Mutation trials on a minibinder against a PTS EIIB domain

The target was the PTS EIIB type-1 domain-containing protein from Neiella.

Target sequence: MNEQDINAMISQLGGKSNINSVMACATNRLRFTLEQDEELDVQALTKLPCVNAVMQPQTKVVHLLLNEDASPWAAKLIAQLDN

Starting binder sequence: DDEDFRKILRRVYKYLRELSGTPPTPETAEEVAEILQRAFEVLESLMEEISDEEGQKELDELYDIILDYFFKLHEYFPSDTFKAFFKR

Predicted complex (target, then binder):
Amino acid sequence: MNEQDINAMISQLGGKSNINSVMACATNRLRFTLEQDEELDVQALTKLPCVNAVMQPQTKVVHLLLNEDASPWAAKLIAQLDN
Amino acid sequence: DDEDFRKILRRVYKYLRELSGTPPTPETAEEVAEILQRAFEVLESLMEEISDEEGQKELDELYDIILDYFFKLHEYFPSDTFKAFFKR
């Protein structure tokens, strides 16, 4: 996990203002709630090296399935969003 | 209510364990996929309502169990229902 990938993930989710919450899930999954679906760039997200899949089970809810532990990702993301 | 919520979760856990012991047929696979997809939608609605950390952890654990079953189902019976759910 590096700063460049954190910044890319935030941008491809529509920026800090588009991300309402982030949660690390039990395995390697990040759950986000968004303001607007239109800002979501799914194809760019799937090209991130850490992302295996993108799920959208509901409007304004996105899950990223990672190939690594989601807890460090969630901690960094929460710190940047609280900024 | 938090107690009613836990009763619902326990019923879904029991249901999923019974399903994991029985492989689906082509005739039932699409029906099961629709049920699982609706379970995901219900879980997201409940996640939005629940504010306590313990309840959210239980929902997340159930979410992962359903995902594991959904992936196994997709491996045997790829369908448009499964594809609409995942984007790669």

All structures and effects on binding were computed, and none was tested by experiment.

Trial 1 made L67D in binder helix 3, where the leucine had rested against target R29 and M55. Our calculations indicated that L67D favored complex formation. The aspartate formed a salt bridge with target R29 and touched target L65, so an acid probably suited the nearby arginine better than a hydrocarbon did. The binder also shifted: its D64 gained hydrogen bonds to target T27, while its D60 lost bonds to target A26 and R29. This variant became the running best.

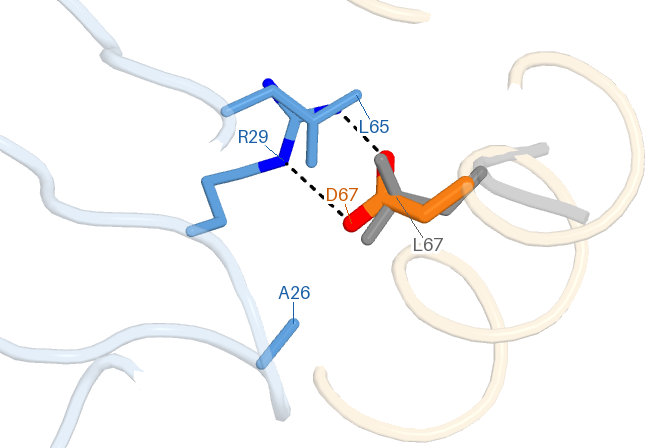
L67D near target A26, R29 and L65, with the old binder overlaid on the new pose, the old side chain gray, the new one orange and target residues blue. Only one of the repeated predictions is pictured each time, with dashes for its possible hydrogen bonds; only those that persist from model to model count as bonds in the text.

Trial 2 tested E48K/K87G. Binder E48 had only grazed target Q58, and binder K87 had grazed target Q56. Once both mutations were made, the predicted interaction stayed about as in the running best. K48 hydrogen-bonded to target Q58, and the G87 backbone bonded to that of target Q56. These bonds may have done little more than replace bonds to water. Neither mutation was kept.

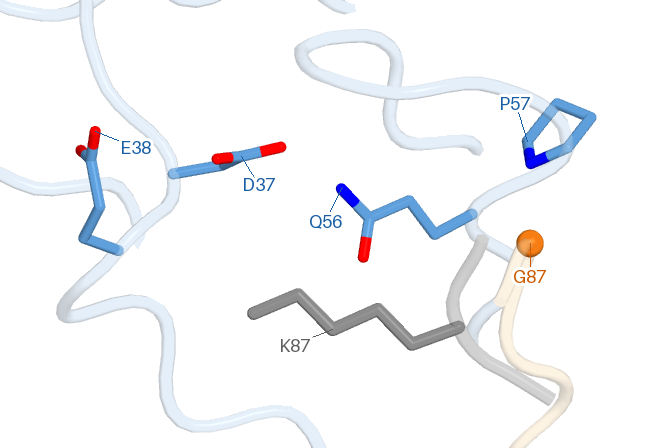
K87G with target D37, E38, Q56 and P57.

Trial 3 tested E44V/F70G. Binder E44, in helix 2, had a salt bridge to target R31, a hydrogen bond to target H63 and contacts with target P57, Q58 and V61. Binder F70 lay against target A53, M55 and L65. For this variant, binding was expected to be far weaker than the running best's. No reliable bound arrangement emerged, and the pair was dropped. Losing either the charge pair or the aromatic packing could have been responsible.

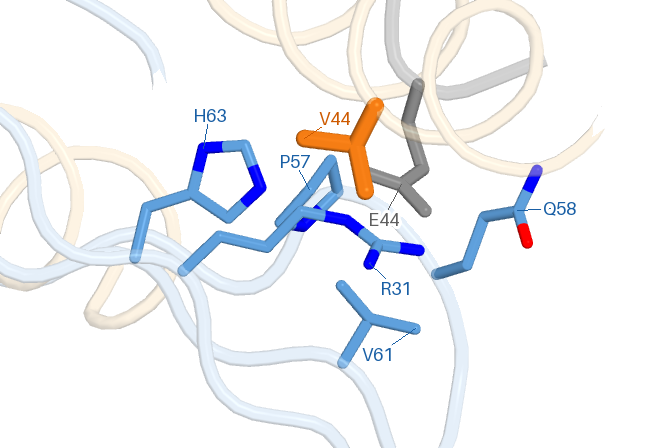
E44V overlaid on the earlier pose, with target R31, P57, Q58, V61 and H63.

Trial 4 tested E41P/D64W/D67E. Binder E41 had touched target P57, binder D64 had hydrogen-bonded to target T27, and binder D67 had paired with target R29. The computed verdict was greatly reduced binding. The binder could not be placed with confidence, and nothing was kept. Proline may have distorted helix 2, tryptophan may have crowded the target's T27 loop, or the longer acid may have fitted poorly.

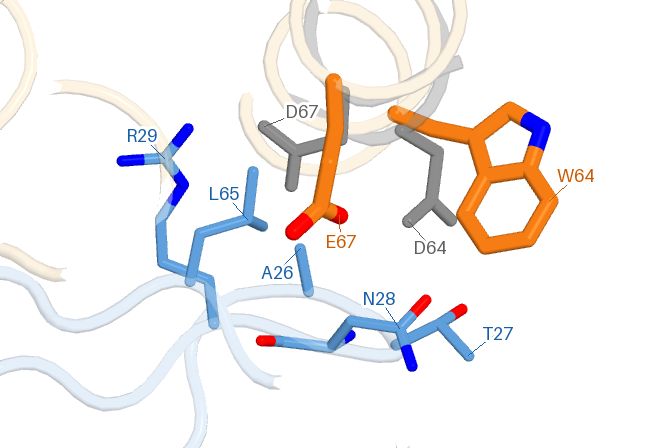
D67E and D64W overlaid on the earlier pose, with target A26, T27, N28, R29 and L65.

Trial 5 shortened two acids in helix 2 with E44D/E48D. Binder E44 had bridged to target R31, while binder E48 had only brushed target Q58. Our calculations indicated that the pair favored complex formation. D44 kept the salt bridge and the hydrogen bond to target H63, and added one to target Q58. D48 also paired with target R31. The shorter acids perhaps sat better around that arginine, though their contributions were not separated. Both were carried forward.

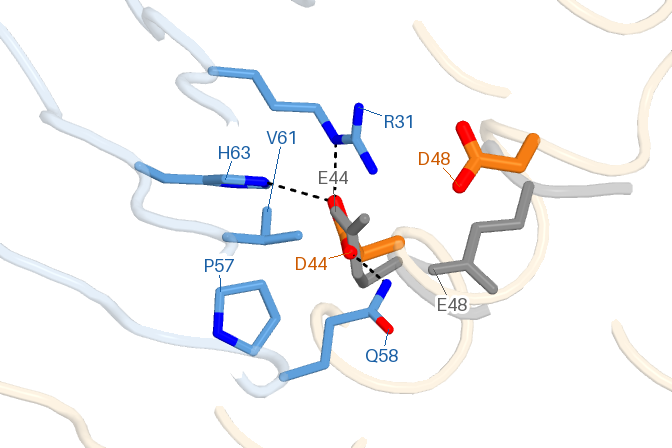
E44D and E48D with target R31, P57, Q58, V61 and H63.

Trial 6 tested D44V/Y63Q/D67W. Binder D44 and D67 had paired with target R31 and R29 respectively, and binder Y63 had leaned on target C25, R29 and H63. Once these mutations were made, the modeled interaction was severely undermined. There was no dependable complex to inspect, but removing both acids along with an aromatic ring plausibly left the target's arginines poorly matched. The running best stood.

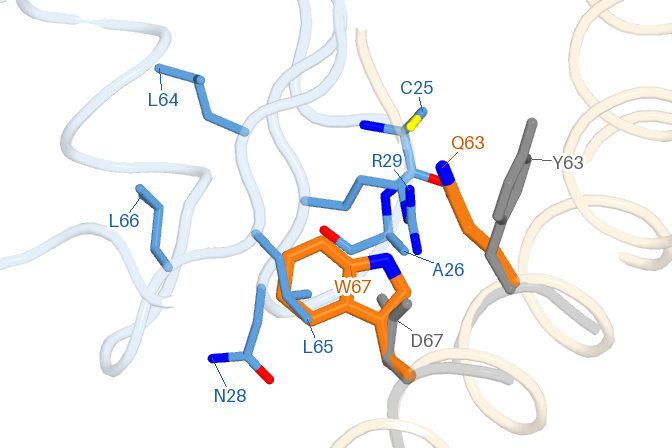
D67W and Y63Q overlaid on the earlier pose, with target residues including C25, A26, R29 and L65.

Trial 7 tested Y63R/F71Y. Binder Y63 had contacted target C25, R29 and H63, and binder F71 had contacted target N28 and L65. For this variant, we expected far weaker binding than the running best's. Its position on the target was uncertain, and it was discarded. An arginine next to target R29 could have been repelled, although the added hydroxyl at binder position 71 might also have been costly.

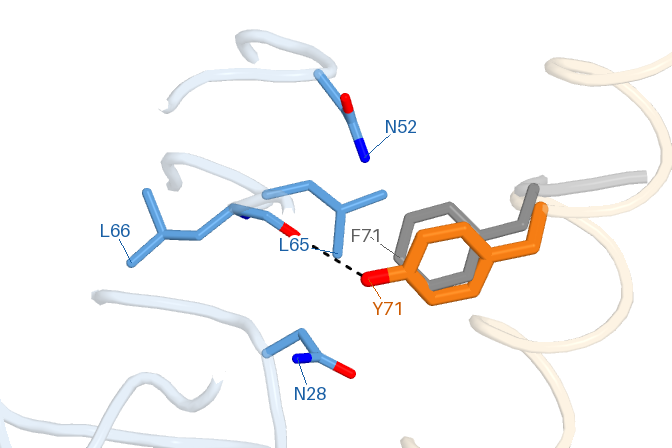
F71Y with target N28, N52, L65 and L66.

Trial 8 tested D44P/D60E/F70L. Binder D44 had bonded to target R31, Q58 and H63, binder D60 had skimmed target C25, A26 and T27, and binder F70 had covered target M55 and L65. The predicted verdict was sharply reduced binding, with no trustworthy placement. Proline was a likely contributor, since it removed the acid and tends to break helices, but it was not tested alone. The set was dropped.

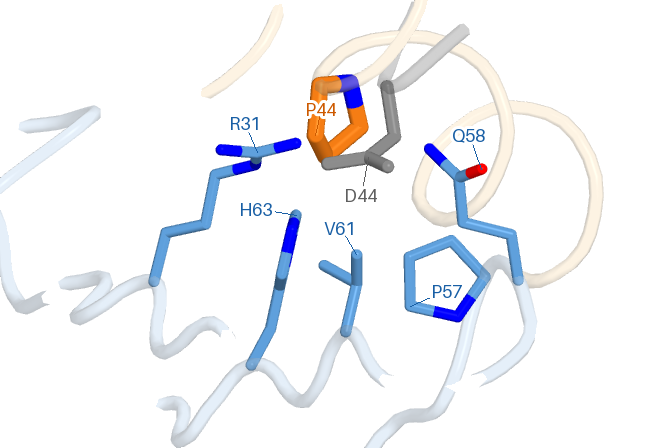
D44P overlaid on the earlier pose, with target R31, P57, Q58, V61 and H63.

Trial 9 changed three aromatic residues with F40V/Y63F/F71L. Binder F40 had rested on target M55 and P57, binder Y63 on target C25, R29 and H63, and binder F71 on target N28 and L65. Our calculations indicated that the set strongly favored complex formation. V40 still met target P57, F63 stayed against target R29 and H63, and L71 only lightly touched target N52 and L65.

Near the binder's C-terminus, K83 gained a hydrogen bond to the target V51 backbone, F86 reached target M55, and K87 met target V42. Binder D48 lost its salt bridge, and binder F85 lost a backbone bond to target V54. Smaller side chains may have let the binder settle more comfortably, but no single mutation could be credited. All three entered the running best.

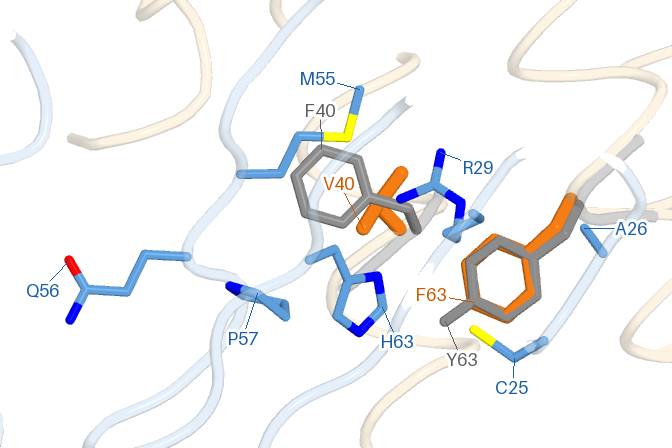
Y63F and F40V with target C25, A26, R29, M55, Q56, P57 and H63.

Trial 10 made V40Y alone, where the binder's valine had touched target P57. Once it was made, the predicted interaction was greatly undermined. Y40 hydrogen-bonded to target R29 and pressed against target M55, and binder D48 regained its salt bridge. However, binder F85 replaced F86 on target M55, and binder K83 and K87 lost their links to target V51 and V42. In this background, the large ring apparently gained local contacts at the expense of the C-terminal ones. Valine stayed.

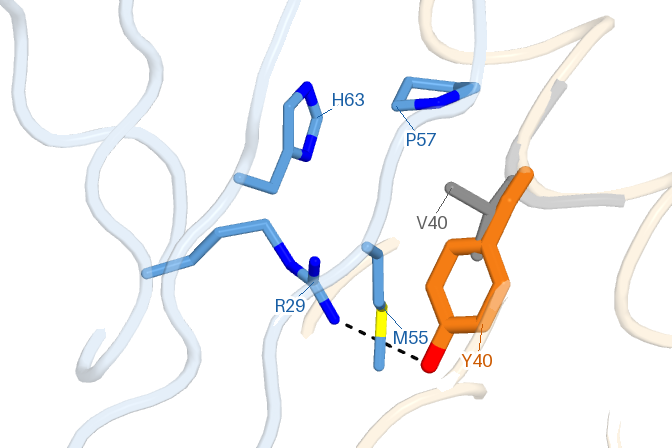
V40Y with target R29, M55, P57 and H63.

Trial 11 tested D44M/F63Y/K83I. Binder D44 had bonded to target R31, Q58 and H63, binder F63 had lain against target R29 and H63, and binder K83 had hydrogen-bonded to the target backbone at T46, V51 and V54. For this variant, binding was expected to be much weaker than the running best's. No credible complex emerged, and it was set aside. Methionine and isoleucine could not supply the polar side-chain bonds they replaced, a plausible cause, though the restored hydroxyl may also have mattered.

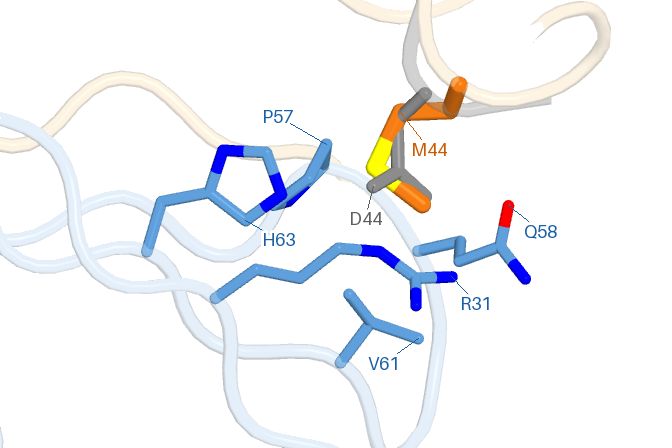
D44M with target R31, P57, Q58, V61 and H63.

Trial 12 tested D64N/H74K in helix 3. Binder D64 had hydrogen-bonded to the side chain and backbone of target T27, while binder H74 had no lasting contact. The computed verdict was improved binding. N64 kept the same bonds, K74 just reached target N52, and binder D60 drew back from target A26. A neutral amide seemed sufficient at this loop, but the contacts did not explain the gain. Both mutations were kept.

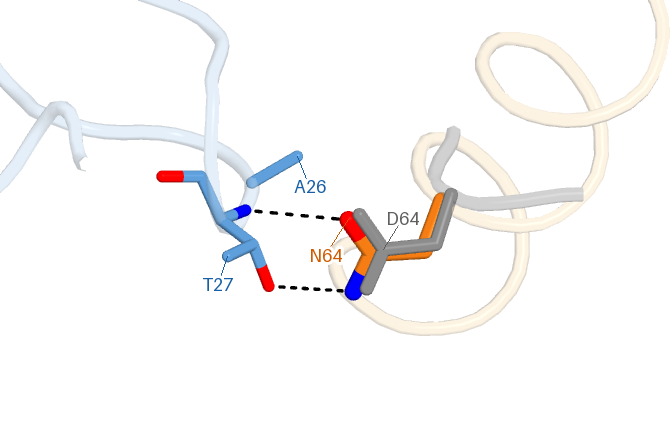
D64N with target A26 and T27.

Trial 13 tested D60A/I66A/K87V. All three binder residues had made only glancing contacts: D60 with target C25, A26 and T27, I66 with target R29, and K87 with target Q43 and Q56. Our calculations indicated that the set favored complex formation. A60 settled against target A26, V87 nestled against target V42 and V54, and A66 made no persistent contact. Binder M47 also reached target C25, binder D48 paired again with target R31, and the binder R88 backbone bonded to target Q56, while binder V40 loosened from target P57. Small nonpolar residues at 60 and 87 probably matched their nonpolar neighbors better than charged ones had. The set became the running best.

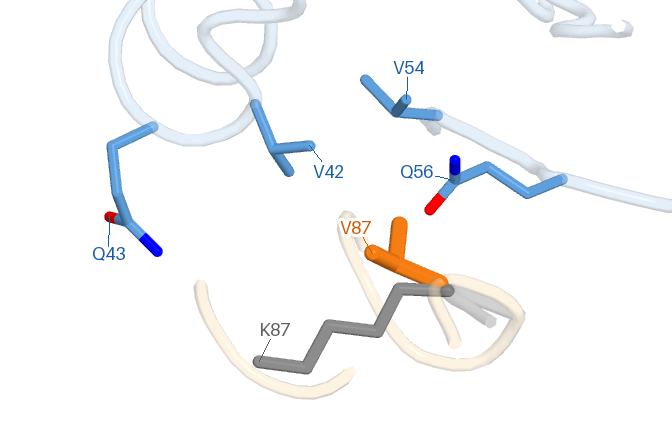
K87V with target V42, Q43, V54 and Q56.

Trial 14 tested V40Y/E41I/S45K. Binder V40 had been in faint contact with target R29, P57 and H63, binder E41 had rested on target P57, and binder S45 had grazed target Q58. Once these mutations were made, the modeled interaction was roughly preserved. Y40 again engaged target R29 and M55, while I41 and K45 kept their predecessors' contacts. Unlike in trial 10, the C-terminal contacts survived, suggesting that the tyrosine's cost depended on the surrounding sequence. The set was not adopted.

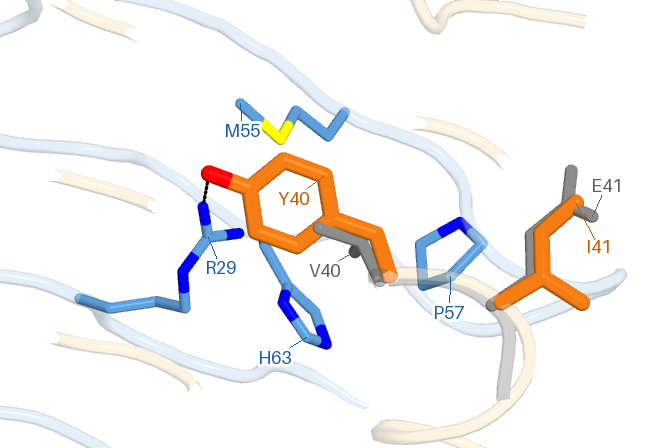
V40Y and E41I with target R29, M55, P57 and H63.

Trial 15 tested S45H/A84V. Binder S45 had brushed target Q58, and binder A84 had brushed target V42 and V54. For this variant, we expected binding on par with the running best's. Both new side chains remained at the fringe of the interface, which probably explained the lack of effect. Binder L71 gained packing with target L65, and binder A60 lost it with target A26. Neither mutation was kept.

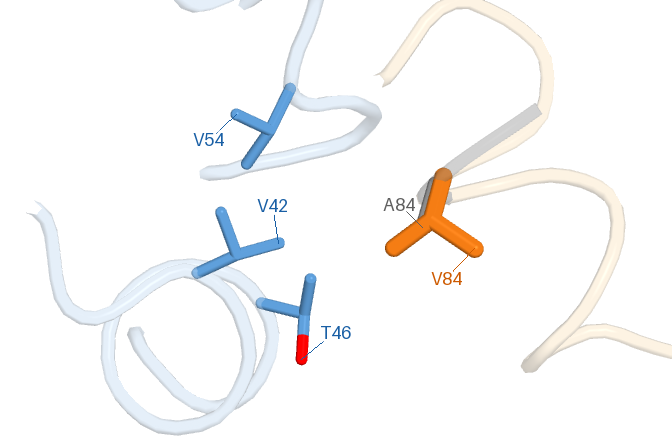
A84V with target V42, T46 and V54.

Trial 16 tested K83Q/R88H. The binder K83 side chain had bonded to the target backbone at T46 and V51, and the binder R88 backbone had bonded to target Q56. The predicted verdict was reduced binding. Q83 kept the bond to target T46 and the backbone pairing with target V54, but lost target V51. H88 scarcely reached target Q56, and binder A60 left target A26, although binder F85 gained a backbone bond to target V54. Lysine's charged tip may have spanned the target carbonyls better than an amide, but R88H could have shared the cost. The pair was dropped.

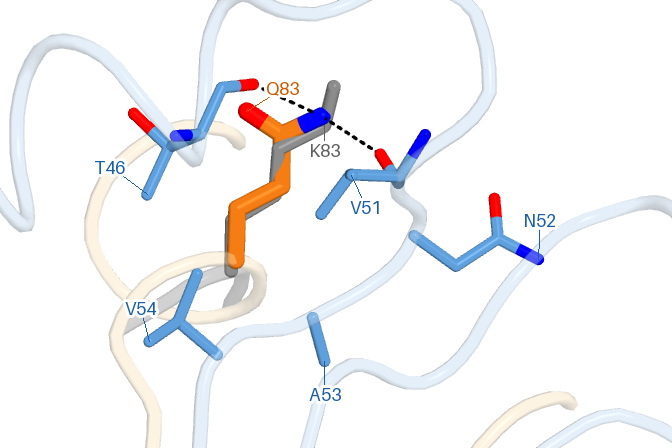
K83Q with target T46, V51, N52, A53 and V54.

The best design overall came from trial 13 and carried F40V/E44D/E48D/D60A/Y63F/D64N/I66A/L67D/F71L/H74K/K87V. Its interface was modeled with confidence, and it was predicted to bind far better than the start.

Final binder sequence: DDEDFRKILRRVYKYLRELSGTPPTPETAEEVAEILQRAVEVLDSLMDEISDEEGQKELAELFNIADDYFLKLKEYFPSDTFKAFFVR

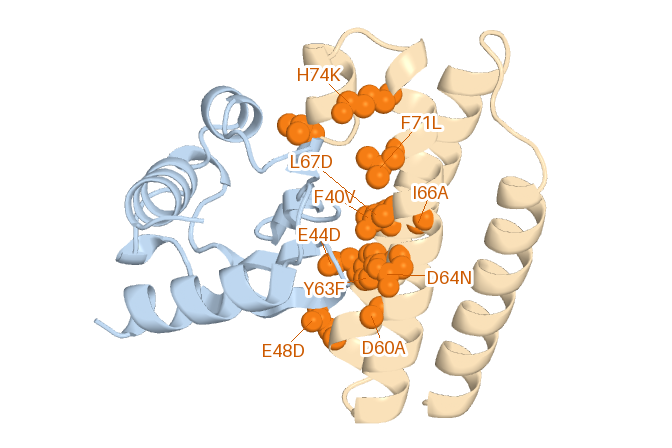
The whole final complex, with the target pale blue, the binder pale orange and side chains that differ from the start as orange spheres.

The predictions favored acids facing the target's two interface arginines: binder D67 at target R29, the only gain traced to a single mutation, and binder D44 and D48 at target R31. Around these, they favored nonpolar packing, with binder M47 on target M23 and C25, binder F63 against target R29 and H63, and binder F70 and F86 on target M55. At the edges, the best design placed a small residue at binder position 60 beside target A26, a hydrogen-bonding amide at 64 beside target T27, lysine at 83 against the target backbone, and valine at 87 against target V42 and V54.

The predictions disfavored every variant lacking an acid at binder position 44, and every one that replaced binder F70 or K83 or removed the ring at 63, although each carried other mutations too. Compact side chains at binder positions 40 and 71 were part of the largest predicted gain, while tyrosine at 40 was very costly alone and only tolerated in a later combination. The models thus favored avoiding added bulk wherever it would unseat the binder's C-terminal segment.